The binder covers a surface of ribosome-binding factor A from Legionellales where a helix runs beside the exposed edge of a strand. The surface mixes hydrophobic side chains with acidic and basic ones, and the binder is a nanobody of 122 residues.

Target sequence: MSSSSKRVRRMADLIQREVSLILRQHVVDPRLQQLVITLVEMSPDLKSARILFTVPDAEMVDDVMQALTKASGFMRSQMAKTAELRYVPKLFFQYDAQLLQAERLSNLIDQVAPSAEQ

Starting nanobody: QVQLQESGGGLVQAGGSLRLSCAASGTTLPIQAAGWYRQAPGKEREFVATIFLLGTAYYADSVKGRFTISRDNAKNTVYLQMNSLKPEDTAVYYCAVASGLNLDDPGKYDYWGQGTQVTVSS

Modelled complex:
Amino acid sequence: MSSSSKRVRRMADLIQREVSLILRQHVVDPRLQQLVITLVEMSPDLKSARILFTVPDAEMVDDVMQALTKASGFMRSQMAKTAELRYVPKLFFQYDAQLLQAERLSNLIDQVAPSAEQ
Amino acid sequence: QVQLQESGGGLVQAGGSLRLSCAASGTTLPIQAAGWYRQAPGKEREFVATIFLLGTAYYADSVKGRFTISRDNAKNTVYLQMNSLKPEDTAVYYCAVASGLNLDDPGKYDYWGQGTQVTVSS
Repeated sequence: MSSSSKRVRRMADLIQREVSLILRQHVVDPRLQQLVITLVEMSPDLKSARILFTVPDAEMVDDVMQALTKASGFMRSQMAKTAELRYVPKLFFQYDAQLLQAERLSNLIDQVAPSAEQ
Repeated sequence: QVQLQESGGGLVQAGGSLRLSCAASGTTLPIQAAGWYRQAPGKEREFVATIFLLGTAYYADSVKGRFTISRDNAKNTVYLQMNSLKPEDTAVYYCAVASGLNLDDPGKYDYWGQGTQVTVSS
């Protein structure tokens, strides 16, 4: 029950791949083309997904959220066409502010391979 | 786990001003988006204002120019400055916050406050 994680992880990976594909190949808004998904967290019942993301220019976060709002119907329509999804979960996009805070406070931490956070 | 505490409501004469506050606790990260809604007796809850992480704000037409939403990310607190109040602004005002954008319903919020009464007398 707690962390029947194999199925949850497979669904999270699928959601990440499909959303990334839609953003890269089907959305024309340049604000959304720069969006990078950092993590997908699925609910245990697989009915919702929290999608954490970053953008290269943190000053654009509000504009990116606005663009996601405008694109929401289109993105759900594209997700519904995915053959591997019998059901499109509820999708919640959240800016990964913890990464932003780490970059501002440390200013010296490089997120190159070793380990950016712990 | 986010808990919201609203304050600043009360009784005010028409033309007056009030400032509502909504403090979020139970999280160390800034609120991603927040909004104010209101509900008068016998009516449906209606949108008043919303504010995103960096301060971009949107307003219902009925309050535009009179109300200002703002936020203090260090305190995880959202404010609603209400000026030029009218009797039709009388309602229970609810703070709402989102940990993220709900793609099914971009105006939907995860957590709601208990509400604070604003009464505008003529």

Numbering is sequential along each chain, with no antibody scheme. At the start, the binder's CDR1 touches target Q94 and Y95, CDR2 gathers around target D62, and CDR3 pairs with the strand at target L91 and F93. All structures and binding outcomes here are computed, and none is measured. Each variant is built on the best design so far, the current lead, and compared with it.

## Variant 1: F52N and S99Y

The F52N/S99Y variant shows much poorer predicted binding. In the lead, binder F52 in CDR2 rests against target D62 and M65, while S99 in CDR3 only grazes target Q94. The variant cannot be placed reliably, so its contacts are unknown. Losing a nonpolar surface at 52 or crowding the interface at 99 could be responsible.

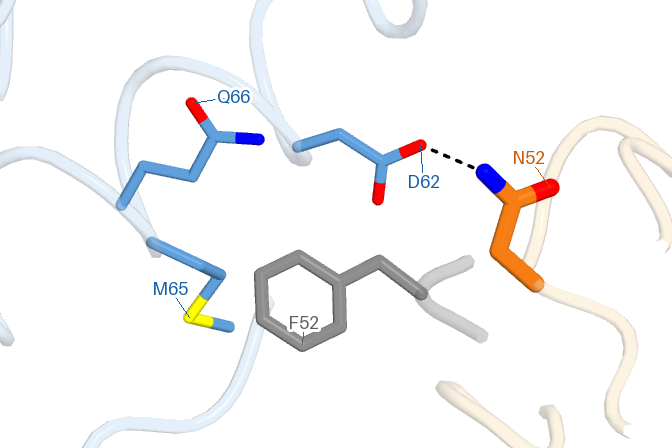
F52N near target D62, M65 and Q66, with the old side chain gray, the new one orange and target residues blue. Only one of the repeated predictions is pictured each time, with dashes for its possible hydrogen bonds; the text follows the consensus of the predictions, so the two can differ.

## Variant 2: G55Y and T56R

Due to G55Y and T56R, the modelled interaction is severely undermined. Both CDR2 residues hydrogen-bond to target D62 through their backbones in the lead, and T56 adds its hydroxyl. Arginine might seem a natural partner for aspartate, but no dependable complex emerges. The larger side chains may disturb the turn that cradles D62.

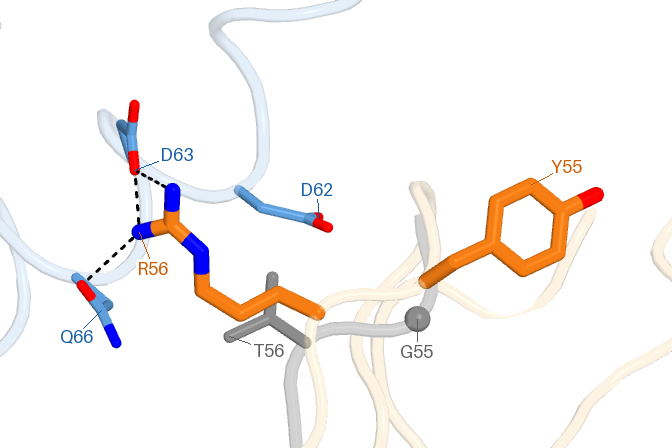
G55Y and T56R near target D62, D63 and Q66.

## Variant 3: L101F and N102V

Two changes are made to CDR3: L101F and N102V. The predicted outcome is a steep decline in binding. Binder L101 normally touches target L68 and pairs its backbone with target F93, while N102 lies against target F92. The new arrangement is uncertain, but added hydrophobicity is evidently not enough, perhaps because shape matters along this strand.

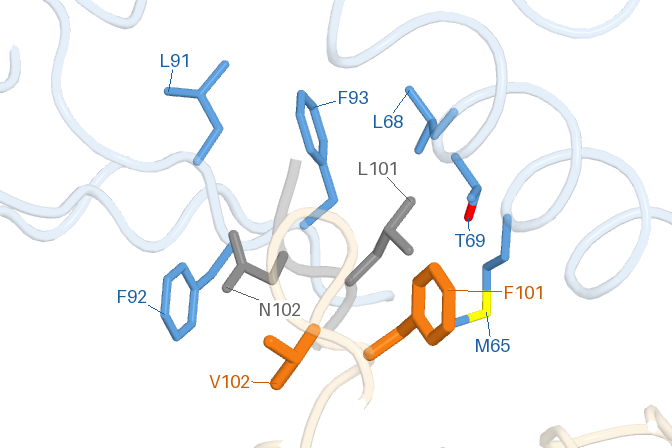
L101F and N102V near target M65, L68, F92 and F93.

## Variant 4: Y58I and D104Y

The binder with Y58I and D104Y should bind less avidly than the current lead. Y58 in CDR2 hydrogen-bonds to target Q66, and D104 in CDR3 forms a salt bridge with target R76, beside target K90. Isoleucine has no hydroxyl and tyrosine no negative charge, so either loss could matter. The variant's position is too uncertain to say more.

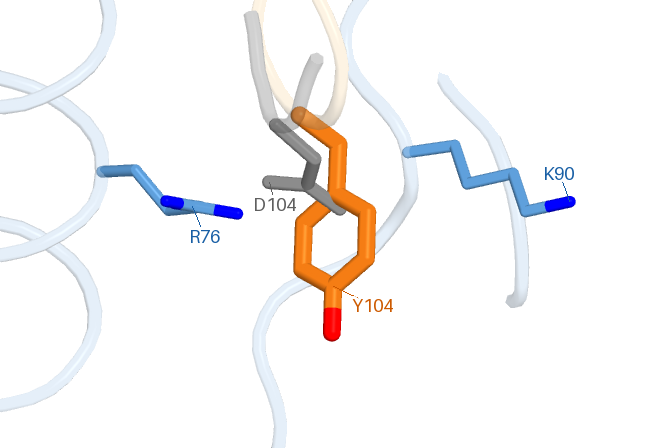
D104Y near target R76 and K90.

## Variant 5: P30I and L53F

The P30I/L53F variant shows better predicted binding. In CDR1, I30 settles against target A97, which proline only brushed. In CDR2, F53 keeps leucine's backbone hydrogen bond to target D62 and adds contact with target V61, Y95 and A97. Covering this hydrophobic patch plausibly outweighs contacts lost elsewhere with target M65, M75 and K90. Both changes are carried forward.

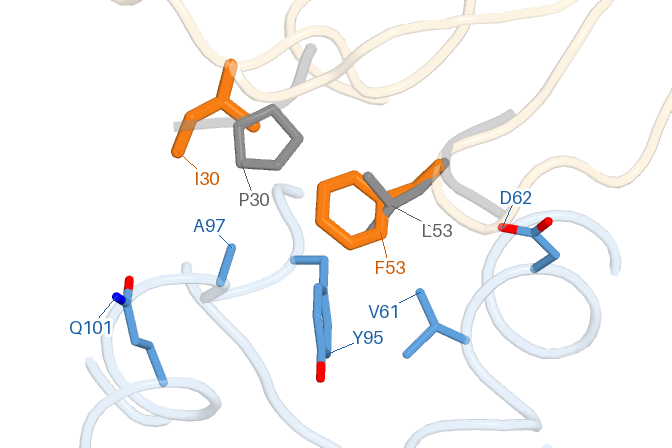
P30I and L53F near target V61, D62, Y95 and A97.

## Variant 6: L54F and Y58N

With L54F and Y58N, the modelled interaction is essentially undisturbed. Binder F54 leaves target E59 and reaches target A58, Y95 and L100, keeping the backbone bond to D62. N58 makes no lasting contact, but Y58 was by now hardly touching target Q66. The extra hydrophobic contact brings no net gain, and the lead stays.

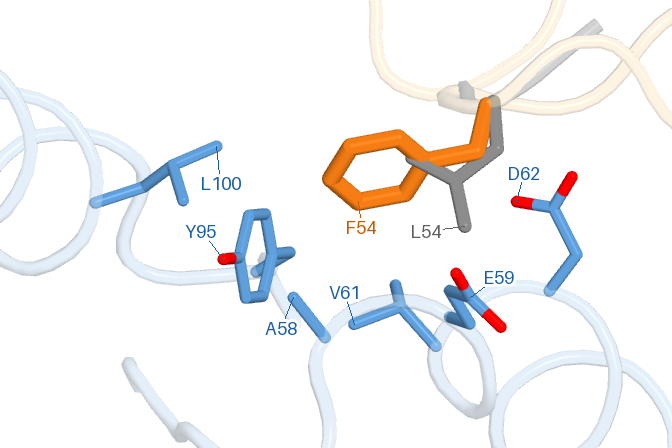
L54F near target A58, E59, V61, Y95 and L100.

## Variant 7: L54F and D104E

Here L54F is paired with D104E, and the predicted outcome is a decline. Binder F54 makes the same contacts as in the previous variant. E104 touches target R76 and K90 but loses the salt bridge that aspartate made with R76. This suggests that side-chain length matters as well as charge, although D104E is not tested alone.

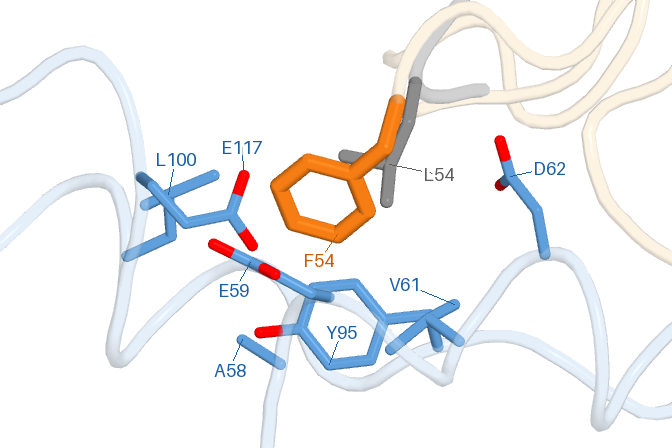
L54F near target A58, V61, D62, Y95 and L100.

## Variant 8: F52H, F53Y, Y58W and L103G

The binder with F52H, F53Y, Y58W and L103G is expected to bind far less avidly than the current lead. Glycine removes the CDR3 leucine that sits against target S72, L91 and F93, while the CDR2 changes make two interface rings more polar and enlarge another. No trustworthy structure results, and the blame cannot be divided.

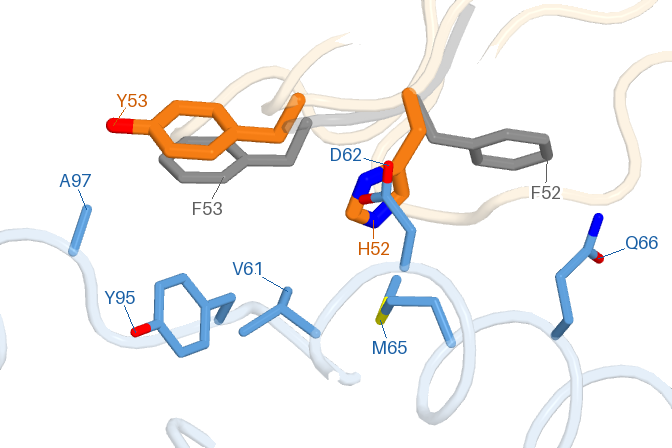
F52H and F53Y near target V61, D62, M65 and Y95, with the variant overlaid on the earlier design's pose.

## Variant 9: F52L and L54V

The F52L/L54V variant shows much better predicted binding. Locally, little changes: binder L52 still meets target D62, and V54 keeps target E59 and the backbone bond to D62 while giving up V61. Elsewhere, binder Q32 moves from target Q94 and Y95 to M65, L103 gains target L68, and D110 gains target F92. The smaller side chains may let the whole binder seat better. This becomes the lead.

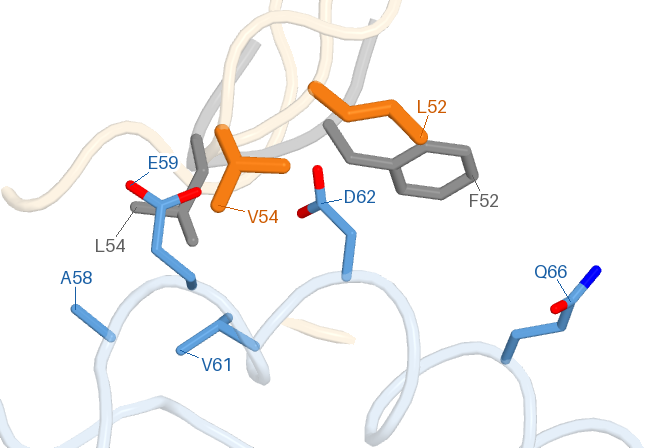
F52L and L54V near target E59, V61, D62 and Q66.

## Variant 10: I30P and F53L

Due to I30P and F53L, the computed interaction is badly undermined. These changes restore the starting residues. Binder P30 loses target A97, while L53 touches target V61 and Y95 as phenylalanine did, presumably covering them less fully. Binder Q32 slips from target M65 back toward Q94 and Y95. The I30/F53 pair thus still matters in the newer lead.

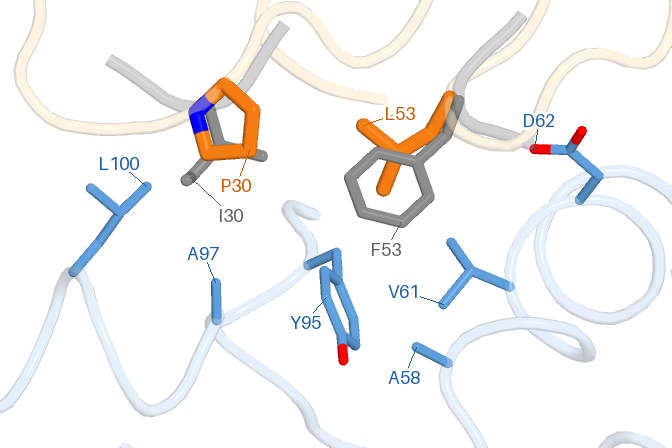
I30P and F53L near target V61, Y95 and A97.

## Variant 11: F53N and L101K

The binder receives F53N and L101K, and predicted binding falls sharply. In the lead, F53 covers target V61 and Y95, and L101 lies against target M65 and L68. Burying an amide or a charge at such sites usually costs favorable contact with water. That is a likely explanation, though the variant has no reliable placement to confirm it.

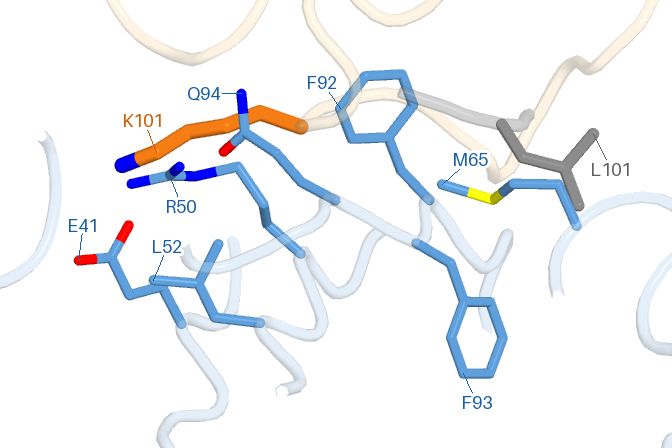
L101K near target M65, F92, F93 and Q94, with the variant superimposed on the earlier design's pose.

## Variant 12: F53L and V54G

The binder with F53L and V54G should bind much less avidly than the current lead. Both positions keep their backbone bonds to target D62, but G54 has no side chain to set against E59 and D62, and probably loosens the loop. L53 still reaches target V61 and Y95. As in variant 10, which shares F53L, binder Q32 leaves target M65.

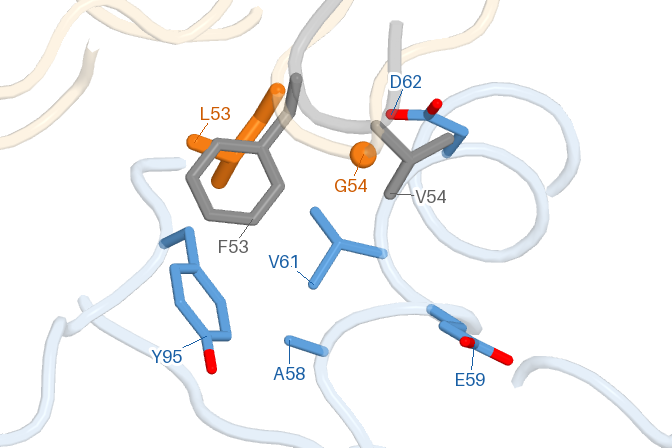
F53L and V54G near target E59, V61, D62 and Y95.

## Variant 13: L101I and L103F

The L101I/L103F variant shows poorer predicted binding. Binder I101 keeps leucine's partners, and F103 extends to target M75 and R76, with both backbones still paired to the target strand. The contacts do not readily explain the decline. Binder V54 does lose target E59, hinting that the reshaped CDR3 shifts the binder.

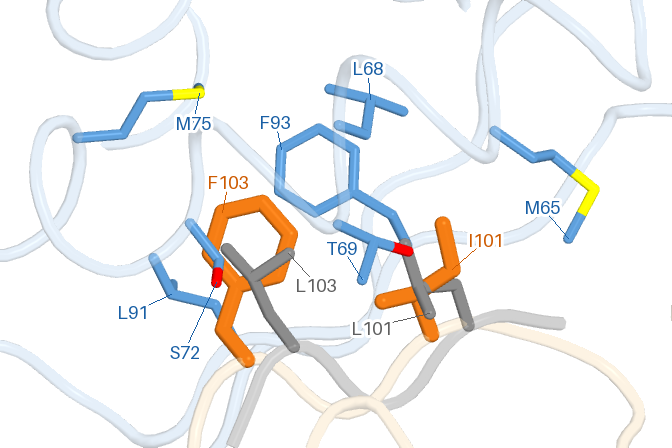
L101I and L103F near target M65, L68, M75, L91 and F93.

## Variant 14: L101P and L103F

With L101P and L103F, the modelled interaction is heavily undermined, and no clear binding arrangement is found. This differs from the previous variant only at binder position 101, so proline accounts for the further drop. It lacks a backbone amide hydrogen and restricts the chain, which probably spoils pairing with target F93.

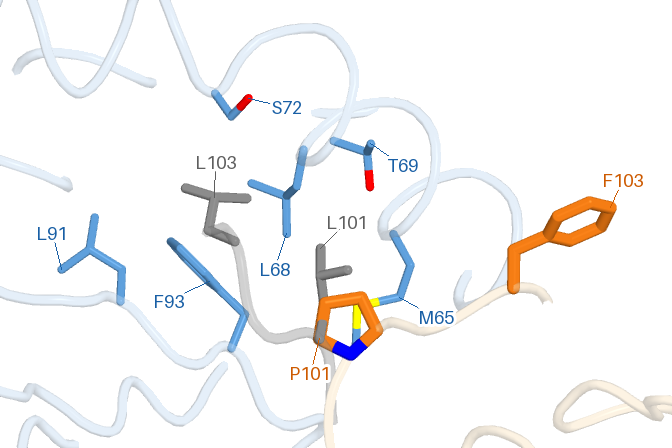
L101P and L103F near target L68, L91 and F93, with the variant overlaid on the earlier design's pose.

## Variant 15: F53H, T56N, L103Q and P106F

Four changes are made: F53H, T56N, L103Q and P106F. The computed outcome is a large decline. Binder positions 53 and 103 put polar groups where the lead meets hydrophobic patches, and a bulky ring replaces the proline against target T69. T56 only skims target D62 in this lead. Without a credible complex, no single cause stands out.

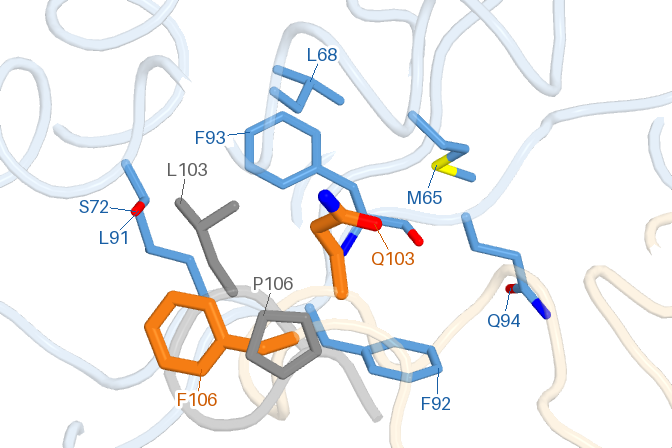
L103Q and P106F near target L68, S72, L91 and F93, with the variant set on the earlier design's pose.

## Variant 16: F53I and S99L

The binder with F53I and S99L is predicted to bind less avidly than the current lead. I53 still touches target V61 and Y95, though without a flat ring. Binder L99 keeps the backbone bond to target Q94 but loses serine's side-chain bond. Binder Q32 and L101 both leave target M65, so a poorer overall fit may contribute.

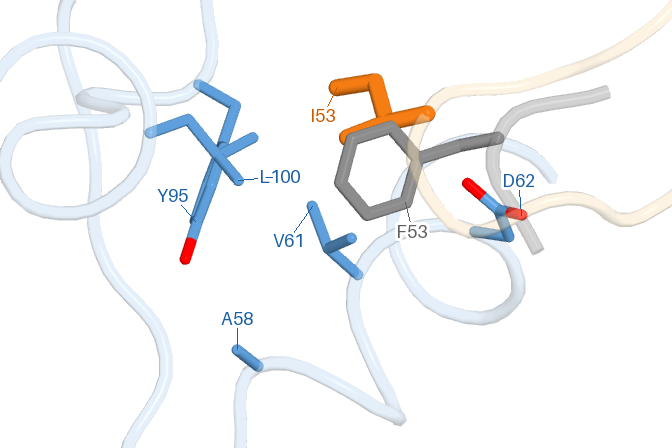
F53I near target V61, D62 and Y95.

## Variant 17: Q32H and L52K

The Q32H/L52K variant shows about the same predicted binding, and the lead stays. Binder H32 remains against target M65 but loses glutamine's hydrogen bond to target D62. K52 lies along D62 without forming a salt bridge. Unless the changes offset each other, neither that hydrogen bond nor a nearby positive charge counts for much.

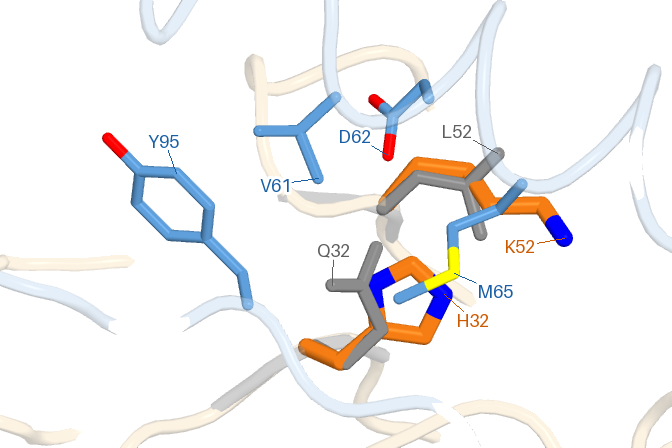
Q32H and L52K near target D62 and M65.

## Variant 18: T28I, Q32L, A33Y and G100T

Due to T28I, Q32L, A33Y and G100T, the modelled interaction is reinforced. In CDR1, L32 gives up the hydrogen bond to target D62 and offers target M65 a nonpolar partner, Y33 just reaches M65, and I28 makes no lasting contact. In CDR3, T100 rests on target F92, which glycine only grazed.

Binder L52 gains target M65 and Q66, and G55 regains its bond to D62, while S99 loses its backbone bond to Q94 and D110 leaves F92. Better enclosure of M65 may explain the gain, but no change is isolated. All four enter the lead.

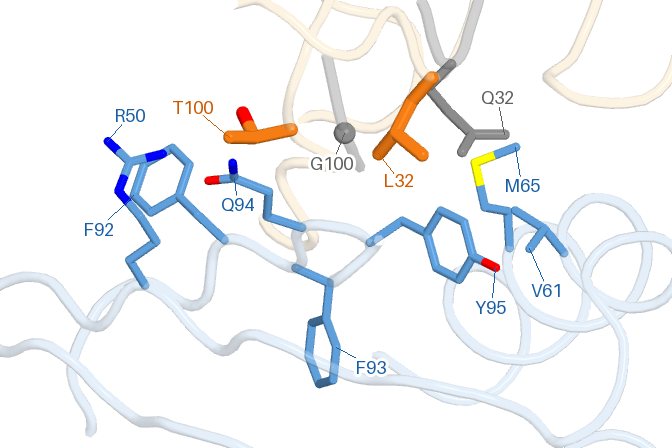
Q32L and G100T near target M65, F92, F93 and Q94.

## Variant 19: L32G and L101Q

The changes L32G and L101Q are made, and the predicted outcome is a severe decline. Both binder leucines contact target M65 in the lead, and L101 also touches L68. The variant cannot be positioned with confidence, plausibly because removing one side chain and making the other polar strips away this hydrophobic cover.

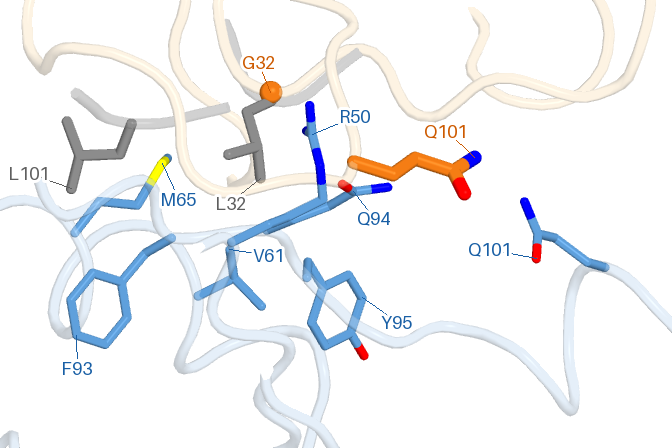
L32G and L101Q near target V61, M65 and F93, with the variant overlaid on the earlier design's pose.

## The resulting design and the target's preferences

Variant 18 is the best design overall, carrying T28I, P30I, Q32L, A33Y, F52L, L53F, L54V and G100T. Its interface is modelled confidently, and its predicted binding is far better than the starting nanobody's.

Final sequence: QVQLQESGGGLVQAGGSLRLSCAASGTILIILYAGWYRQAPGKEREFVATILFVGTAYYADSVKGRFTISRDNAKNTVYLQMNSLKPEDTAVYYCAVASTLNLDDPGKYDYWGQGTQVTVSS

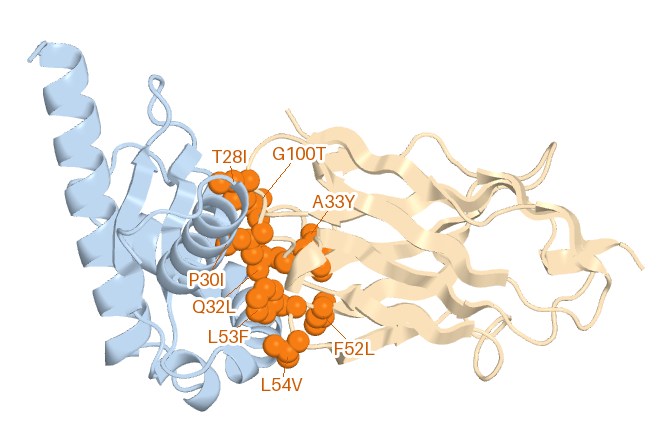
The final complex, with the target pale blue, the binder pale orange and side chains that differ from the start as orange spheres.

The predictions favor well-fitted hydrophobic side chains around two sets of backbone hydrogen bonds. In CDR2, positions 53 to 56 hold target D62, with phenylalanine at 53 covering V61 and Y95, and modest side chains, leucine and valine, at 52 and 54. In CDR3, leucines at 101 and 103 pair with target F93 and L91 and reach the helix at L68. Binder I30 covers target A97, L32 joins L52 and L101 around M65, T100 meets F92, and D104 supplies the salt bridge to R76.

The predictions disfavor proline at binder position 101. Variants also fare worse when they replace F53, put polar residues at 101 or 103, enlarge G55 and T56, alter D104, or cut a contacting side chain back to glycine, although these changes all come in combinations. Extra bulk at 54 or 103 adds contacts without a predicted benefit in the variants tried, so fit appears to matter more than size.